The target is a Bacillota protein of the polyketide cyclase / dehydrase and lipid transport family, or possibly one domain of it. Its sequence: MATSTIQATFPCDIQKVWNMVTSLENISWRSDLCKIQVLTPTKFVEYTKEGYSTTFTITRTEPCQCWEFDMENNSIKGHWAGVFSYQNGKTTIIFTETVDAKKVLLKPFLKIYLKKQQLAYISDLKKALQN

The site combined a largely hydrophobic helical stretch with neighbouring strands and polar loops. Against it lay a 63-residue minibinder with two helices, which started as: LEYFFRRFGLSPDDKIFLRHILARFIAWLARAGNDEESDDDDDDDDAEEVAELIEMIEELLAQ

The predicted pose of the binder on its target:
Amino acid sequence: MATSTIQATFPCDIQKVWNMVTSLENISWRSDLCKIQVLTPTKFVEYTKEGYSTTFTITRTEPCQCWEFDMENNSIKGHWAGVFSYQNGKTTIIFTETVDAKKVLLKPFLKIYLKKQQLAYISDLKKALQN
Amino acid sequence: LEYFFRRFGLSPDDKIFLRHILARFIAWLARAGNDEESDDDDDDDDAEEVAELIEMIEELLAQ
């Protein structure tokens, strides 16, 4: 089991940050994604440019406060939680992701992978919010 | 041969996951080498660790 948490602050209204993060339609700002396929109101599949896919089930939605989902595919399972707050003209997000590999041979890569993916995500989000 | 591989090693889906991780690590390493700003933290340590992980993934995929 690997857990990684990242915090970032943006000089943006909380609604703008929330809409960008939670949109399943506007994904062009994500440098890692090819497409998202919506299956139900609470389930979607992300496809990466390398052909890797993961199914997500939304477990909690509190607008501009919290978004959570479970994730699973044949190699991994996990949980993602995002907390949003606004103070002094700035929006702060705290994202926590916990992932477990289904095979021991995959486990050595998870912690660094999660951290680097979180950093790339924040970099992508910063660029998207500058407009 | 594929069913034996599934019993004792990595499935095709596991290899897709490893190739995805490999691609992300290679991209990160290339960006770190080109980004000369604010490399004062643990970027050097991370880069060496990522390079080692890349080699491990390549060994696993070569099986």
């Amino acid at each position: 089991m690997a857990t990684s948490t990242i915090q970032a602050t943006f000089p943006c209204d909380i609604q703008k940050v929330w809409n960008m993060v939670t949109s399943l339609e506007n994904i062009s700002w994500r440098s890692d994604l090819c497409k998202i396929q919506v299956l139900t109101p609470t389930k979607f599949v992300e496809y990466t440019k390398e052909g890797y896919s993961t199914t997500f089930t939304i477990t909690r939605t509190e607008p501009c406060q919290c978004w959570e989902f479970d994730m699973e595919n044949n190699s991994i399972k996990g949980h993602w939680a995002g907390v949003f707050s606004y103070q002094n003209g700035k929006t702060t997000i705290i994202f926590t992701e916990t992932v477990d590999a289904k095979k021991v041979l995959l486990k050595p890569f998870l912690k660094i992978y999660l951290k680097k993916q979180q950093l790339a995500y924040i970099s992508d989000l910063k660029k998207a919010l500058q407009n | 041969l594929e069913y034996f591989f599934r019993r004792f090693g990595l499935s095709p889906d596991d290899k897709i996951f490893l190739r995805h991780i490999l691609a992300r690590f290679i991209a990160w390493l290339a960006r770190a080498g080109n980004d000369e700003e604010s490399d004062d933290d643990d970027d050097d340590d991370d880069a060496e660790e990522v390079a080692e992980l890349i080699e491990m993934i390549e060994e696993l995929l070569a099986q």

All structures and effects on binding described here were predicted rather than measured, and may be mistaken.

The first candidate changed binder phenylalanine 17 to alanine and showed a large loss of predicted affinity compared with the starting design. In the first helix, Phe17 had nestled among target Tyr52, Ser75, Ile76, Leu106 and Leu110. The variant could not be placed reliably, probably because a methyl group left that mostly nonpolar pocket unfilled.

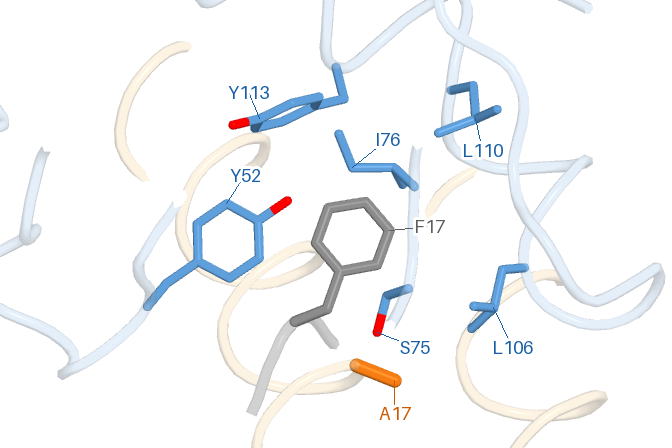
Phenylalanine 17 to alanine, overlaid on the earlier pose, with the old side chain gray, the new one orange and target residues including Tyr52, Ile76 and Leu110 blue. Throughout, dashed lines are the polar contacts of just the one model drawn; the text goes by what most predictions agree on, which may be fewer bonds.

Following leucine 10 to valine, in the loop before the binder's first helix, modelled affinity decreased. Leucine had rested against target Leu105, which the shorter valine hardly reached. Backbone hydrogen bonds from binder Gly9 to target Lys103 and binder Asp13 to target Ser75 also disappeared, suggesting that leucine helped seat the whole segment.

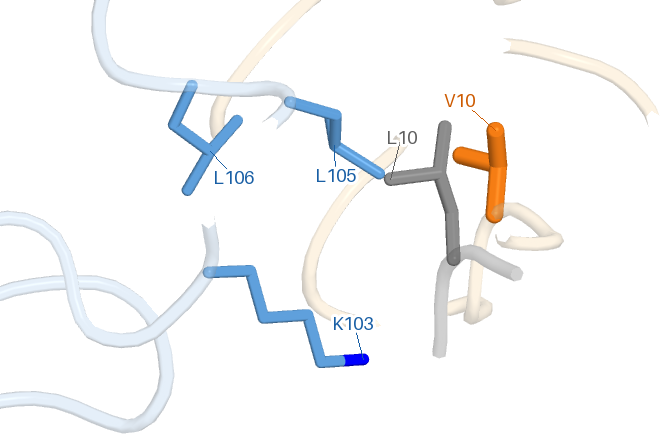
Leucine 10 to valine beside target Lys103, Leu105 and Leu106.

Changing histidine 20 to tyrosine together with phenylalanine 25 to tryptophan seemed to hurt predicted binding badly. Binder His20 had hydrogen-bonded to target Glu50 and Tyr113, whereas tyrosine bonded to Gln117. The tryptophan kept target Ile112 and Tyr113 and added Phe109 and Lys116, but binder Asp14, Phe17 and Ile21 all lost some packing. The larger rings may have shifted the helix, though neither could be blamed alone.

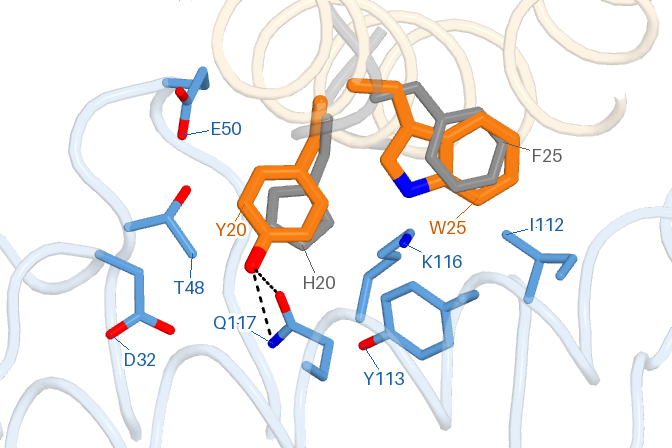
Histidine 20 to tyrosine and phenylalanine 25 to tryptophan near target Glu50, Ile112, Tyr113 and Gln117.

Predicted affinity for the aspartate 14 to glutamate candidate went down sharply. Binder Asp14 had made a hydrogen bond to target Ser75 and a salt bridge with Lys103 while touching Leu106. Glutamate kept the charge yet gave no dependable complex, so side-chain length probably mattered here.

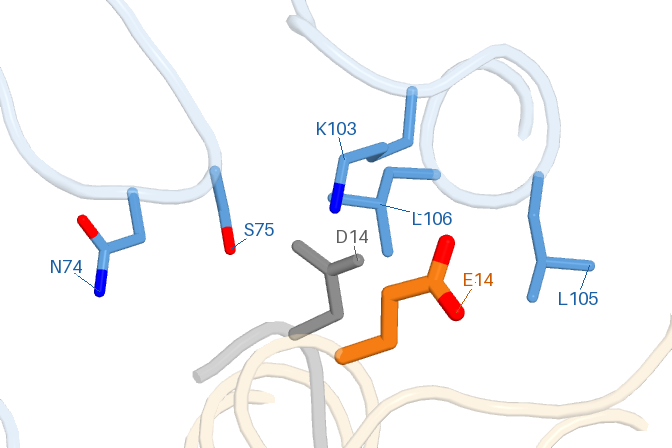
Aspartate 14 to glutamate beside target Ser75, Lys103 and Leu106.

Compared with the running best, the binder carrying leucine 53 to glutamine showed a gain in predicted affinity. From the second helix, leucine had touched target Phe109 and Ile112. Glutamine gave up Ile112, stayed against Phe109 and hydrogen-bonded to the backbone of target Pro108. Its amide plausibly satisfied an exposed carbonyl while its methylenes preserved some packing. This candidate became the running best.

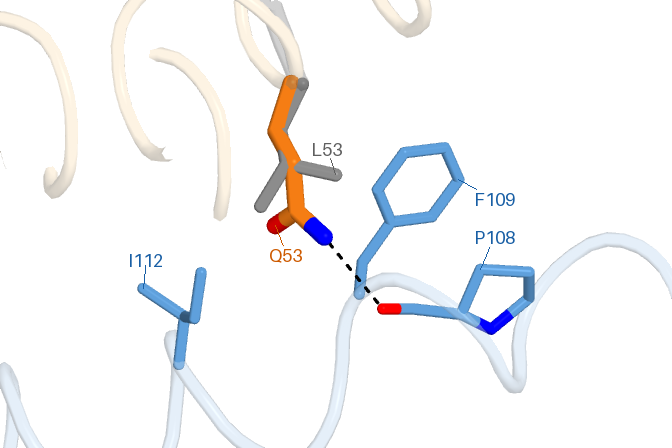
Leucine 53 to glutamine with target Pro108, Phe109 and Ile112.

After aspartate 14 was changed to serine, computed affinity fell far below that of the running best. The small, neutral serine only grazed target Lys103 and Leu106, without the salt bridge or the Ser75 hydrogen bond. Binder Gly9, Arg24 and Asp46 also lost interactions, and a new contact between binder Phe5 and target Leu105 evidently did not compensate.

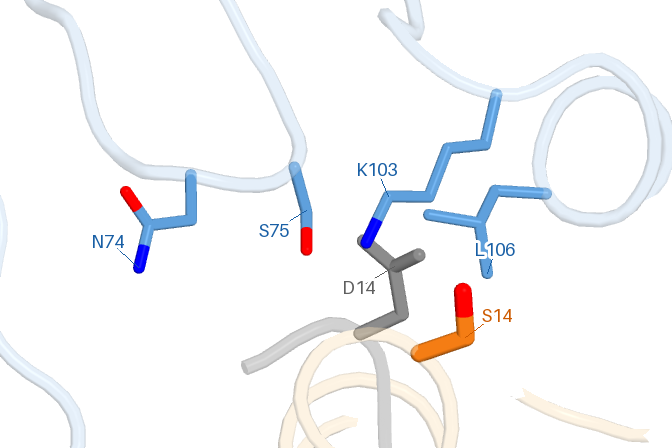
Aspartate 14 to serine near target Ser75, Lys103 and Leu106.

The methionine 56 to leucine mutation seemed to do little to predicted binding and was not kept. Both side chains lay against target Phe109 from the second helix, suggesting that either hydrophobic shape could cover the ring.

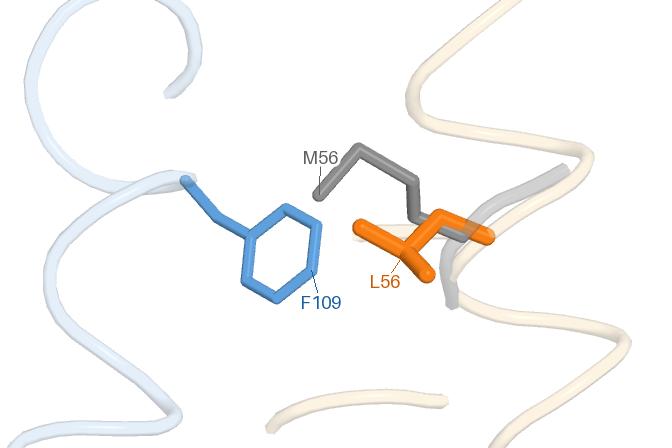
Methionine 56 to leucine beside target Phe109.

Predicted affinity for the candidate combining isoleucine 16 to phenylalanine with arginine 24 to asparagine dropped steeply. The phenylalanine retained target Tyr52 and added Gly51. In the running best, binder Arg24 reached target Asp32 and hydrogen-bonded to Gln117, while asparagine met only Tyr113. Losing Gln117 may have been costly, but the bulkier ring could also have been responsible.

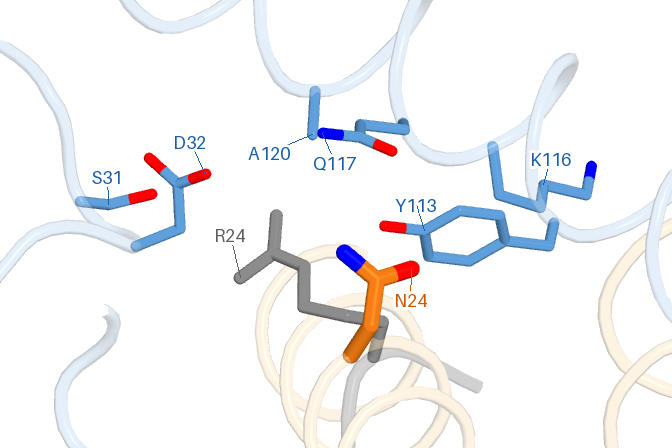
Arginine 24 to asparagine among target Asp32, Tyr113 and Gln117.

The binder carrying leucine 10 to valine and phenylalanine 17 to glutamine showed a large loss of modelled affinity, and its position on the target was uncertain. The valine had already been unfavourable alone, next to target Leu105. Putting a polar amide where the ring had met target Tyr52, Ile76 and Leu110 probably added to the damage.

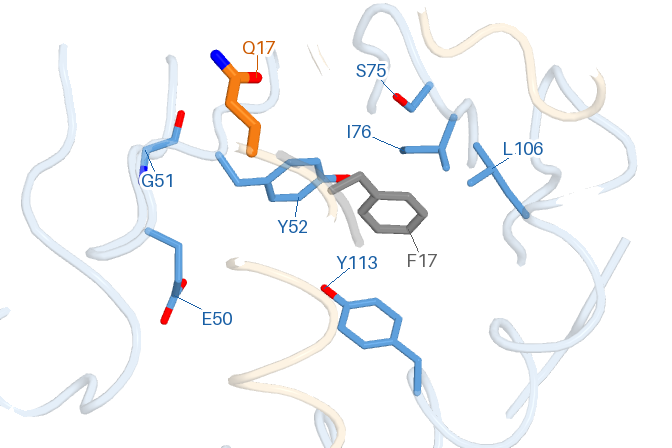
Phenylalanine 17 to glutamine, overlaid on the earlier pose, with target Tyr52, Ile76 and Leu106.

Following phenylalanine 8 to alanine and isoleucine 16 to leucine, predicted affinity increased over the running best. In the binder's loop, Phe8 had no consistent partner, and alanine just brushed target Leu105. Binder Leu16 kept target Tyr52 and added Gly51. Further along, binder Arg24 gained packing against target Tyr113, Lys116 and Ala120, while binder Asp46 lost a salt bridge to target Lys115. Leucine favours helices more than isoleucine does and may have settled the first helix, but neither mutation was tested alone. Both were carried forward with Gln53.

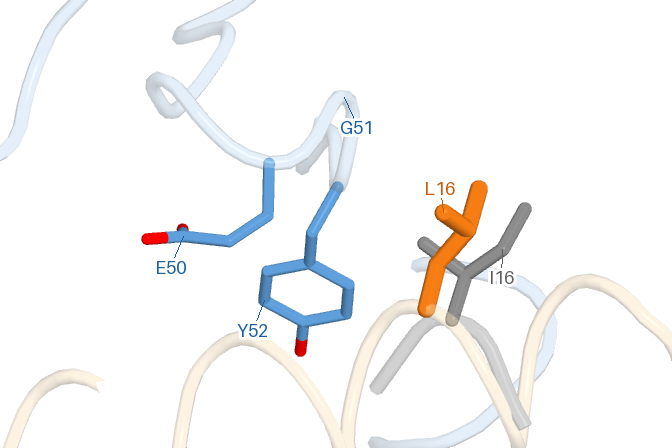
Isoleucine 16 to leucine beside target Glu50, Gly51 and Tyr52.

The leucine 1 to tyrosine change appeared to make no real difference to computed binding and was dropped. Neither residue, at the binder's amino terminus, made lasting contact with the target.

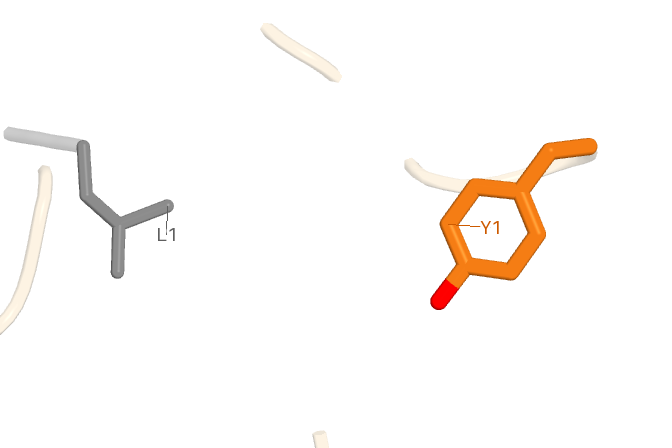
Leucine 1 to tyrosine, with the old binder overlaid on the new pose and no target residue nearby.

With arginine 24 to valine and glutamine 53 to arginine, predicted affinity stayed about the same, so the running best stood. Valine still touched target Tyr113, Lys116 and Gln117, but lost Ala120 and the Gln117 hydrogen bond. Binder Arg53 preserved the bond to the target's Pro108 backbone and the contact with Phe109, and also reached Ile112. Both mutations may have been harmless, or their effects may have cancelled.

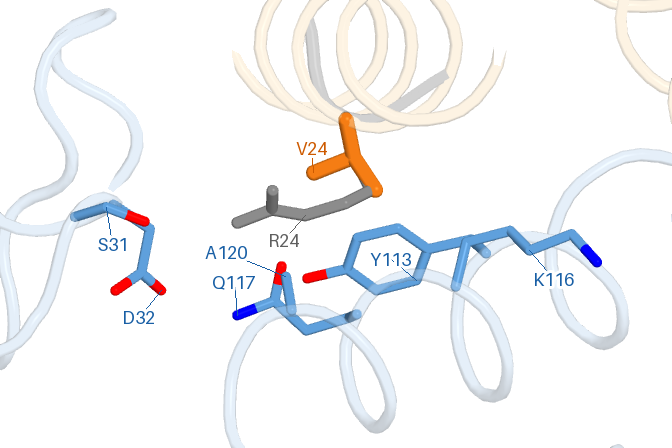
Arginine 24 to valine among target Tyr113, Lys116, Gln117 and Ala120.

Relative to the running best, the binder carrying leucine 22 to glutamate showed essentially no change in expected affinity and was not adopted. Although in the first helix, neither side chain engaged the target, which probably explains why a charge was tolerated.

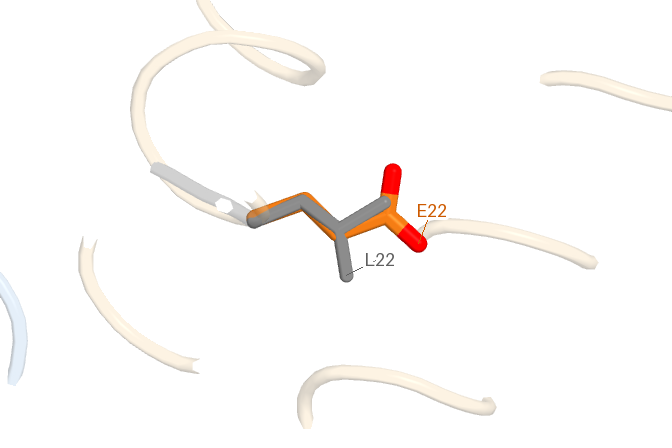
Leucine 22 to glutamate, with no target residue close enough to draw.

After phenylalanine 4 was changed to leucine, modelled affinity was roughly maintained. This binder loop position had no stable partner on the target before or after, and the mutation was left behind.

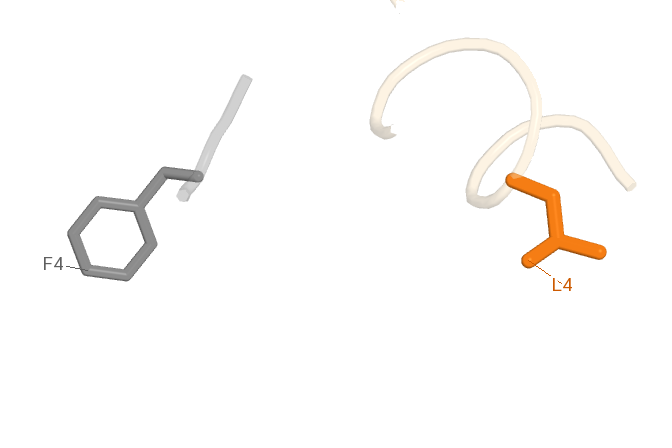
Phenylalanine 4 to leucine, with the old binder overlaid on the new pose and no target residue in range.

The aspartate 45 to alanine mutation seemed neutral for predicted binding and was not retained. Neither residue held onto the target from this second-helix position. Binder Leu10 picked up target Leu106, and binder Arg19 picked up target Glu50, without evident benefit.

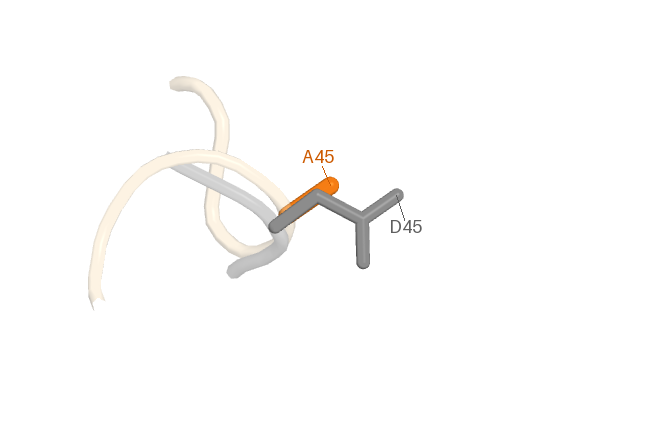
Aspartate 45 to alanine, with no target residue nearby.

When aspartate 14 to serine was tried again, now on the binder containing Ala8 and Leu16, predicted affinity went down heavily. This time no trustworthy arrangement emerged. The improved background apparently still depended on the carboxylate linking target Ser75 and Lys103.

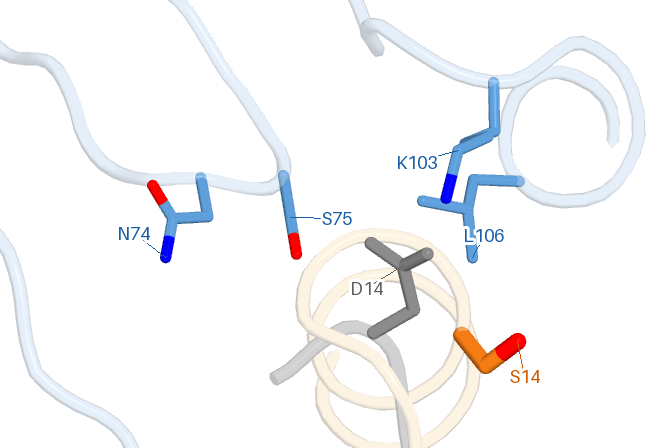
Aspartate 14 to serine, overlaid on the earlier pose, with target Ser75, Lys103 and Leu106.

Against the running best, the candidate with glutamate 49 to tryptophan showed a large loss of computed affinity. Both residues leaned on target Ile112 from the second helix, so the local contact did not explain it. Binder Arg24 and Phe25 both lost target Lys116, and Arg24 exchanged target Ala120 for Asp32, hinting that the bulky ring disturbed the neighbouring helix.

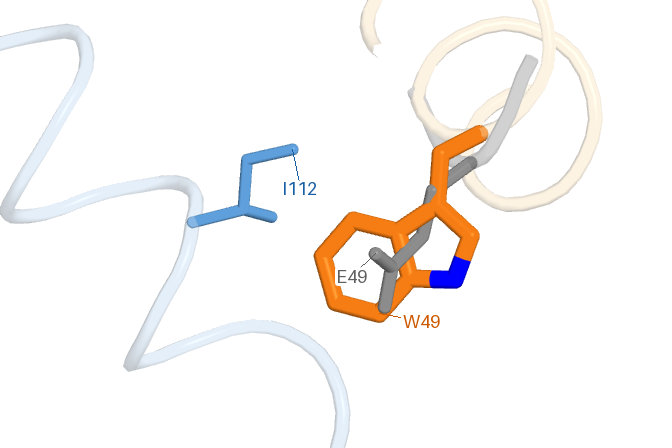
Glutamate 49 to tryptophan beside target Ile112.

Following glutamate 49 to arginine, predicted affinity held roughly level, and the running best was unchanged. Arginine only skimmed target Ile112, while binder Arg19 gained contact with target Glu50. Since reversing the charge was tolerated, tryptophan's problem was more likely its rigid bulk than the missing carboxylate.

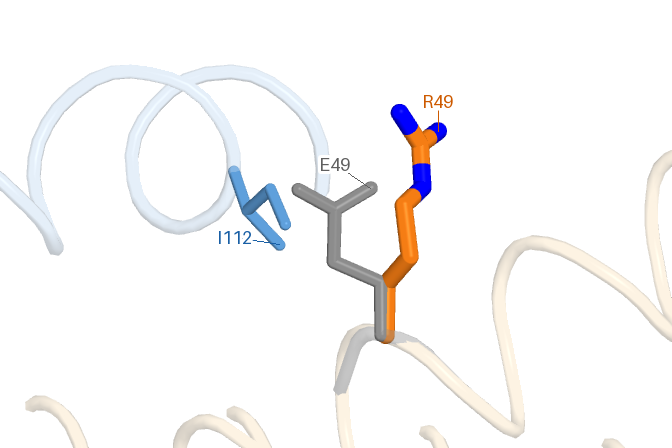
Glutamate 49 to arginine beside target Ile112.

Changing leucine 18 to tyrosine along with isoleucine 21 to leucine seemed to hurt modelled binding severely. Binder Leu18 had fitted against target Leu106 and Phe109, and binder Ile21 against target Phe109 and Tyr113. The variant had no reliable placement. This hydrophobic patch may demand a close match of shape, although the two mutations could not be judged separately.

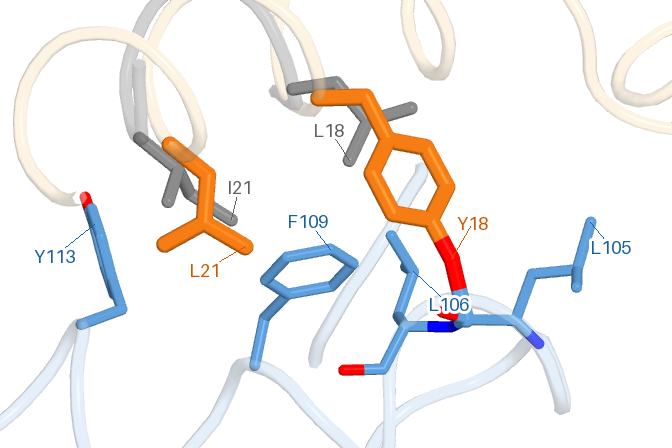
Leucine 18 to tyrosine and isoleucine 21 to leucine near target Leu106, Phe109 and Tyr113.

The best design overall carried phenylalanine 8 to alanine, isoleucine 16 to leucine and leucine 53 to glutamine. It had a confidently modelled interface and was predicted to bind far better than the start. Its sequence: LEYFFRRAGLSPDDKLFLRHILARFIAWLARAGNDEESDDDDDDDDAEEVAEQIEMIEELLAQ

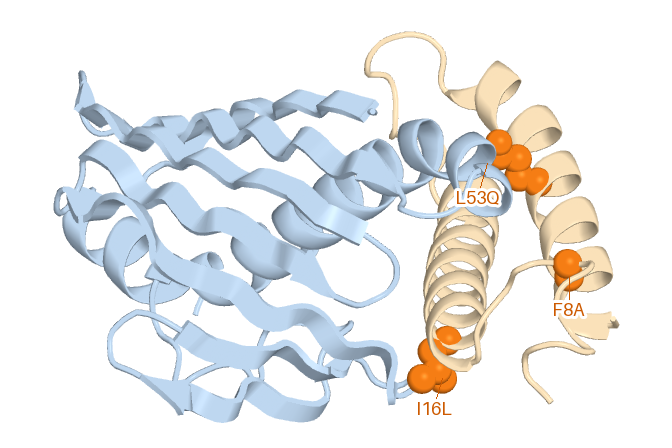
The final complex, with the target pale blue, the binder pale orange and the side chains that differ from the start as orange spheres.

For this target, the predictions favoured a hydrophobic centre on the binder's first helix. The aromatic Phe17 filled the space among target Tyr52, Ile76, Leu106 and Leu110, while binder Leu18, Ile21 and Phe25 covered the surface around target Phe109 and Tyr113. Polar contacts accompanied this centre, most clearly the short carboxylate of binder Asp14 between target Ser75 and Lys103, and probably binder His20 between target Glu50 and Tyr113. Leucine suited binder position 10 and, in company with Ala8, position 16. At binder position 53, the predictions preferred a long hydrogen-bond donor that reached the target's Pro108 backbone while lying against Phe109, and either methionine or leucine served at binder position 56.

They disfavoured shrinking binder residues 10 or 17, lengthening or neutralising Asp14, and placing tryptophan at 49. Larger aromatics at binder positions 16, 18, 20 and 25 also warrant caution, though they were tried only in paired mutations. The changes at positions 1, 4, 22 and 45, away from the interface, offered little predicted gain.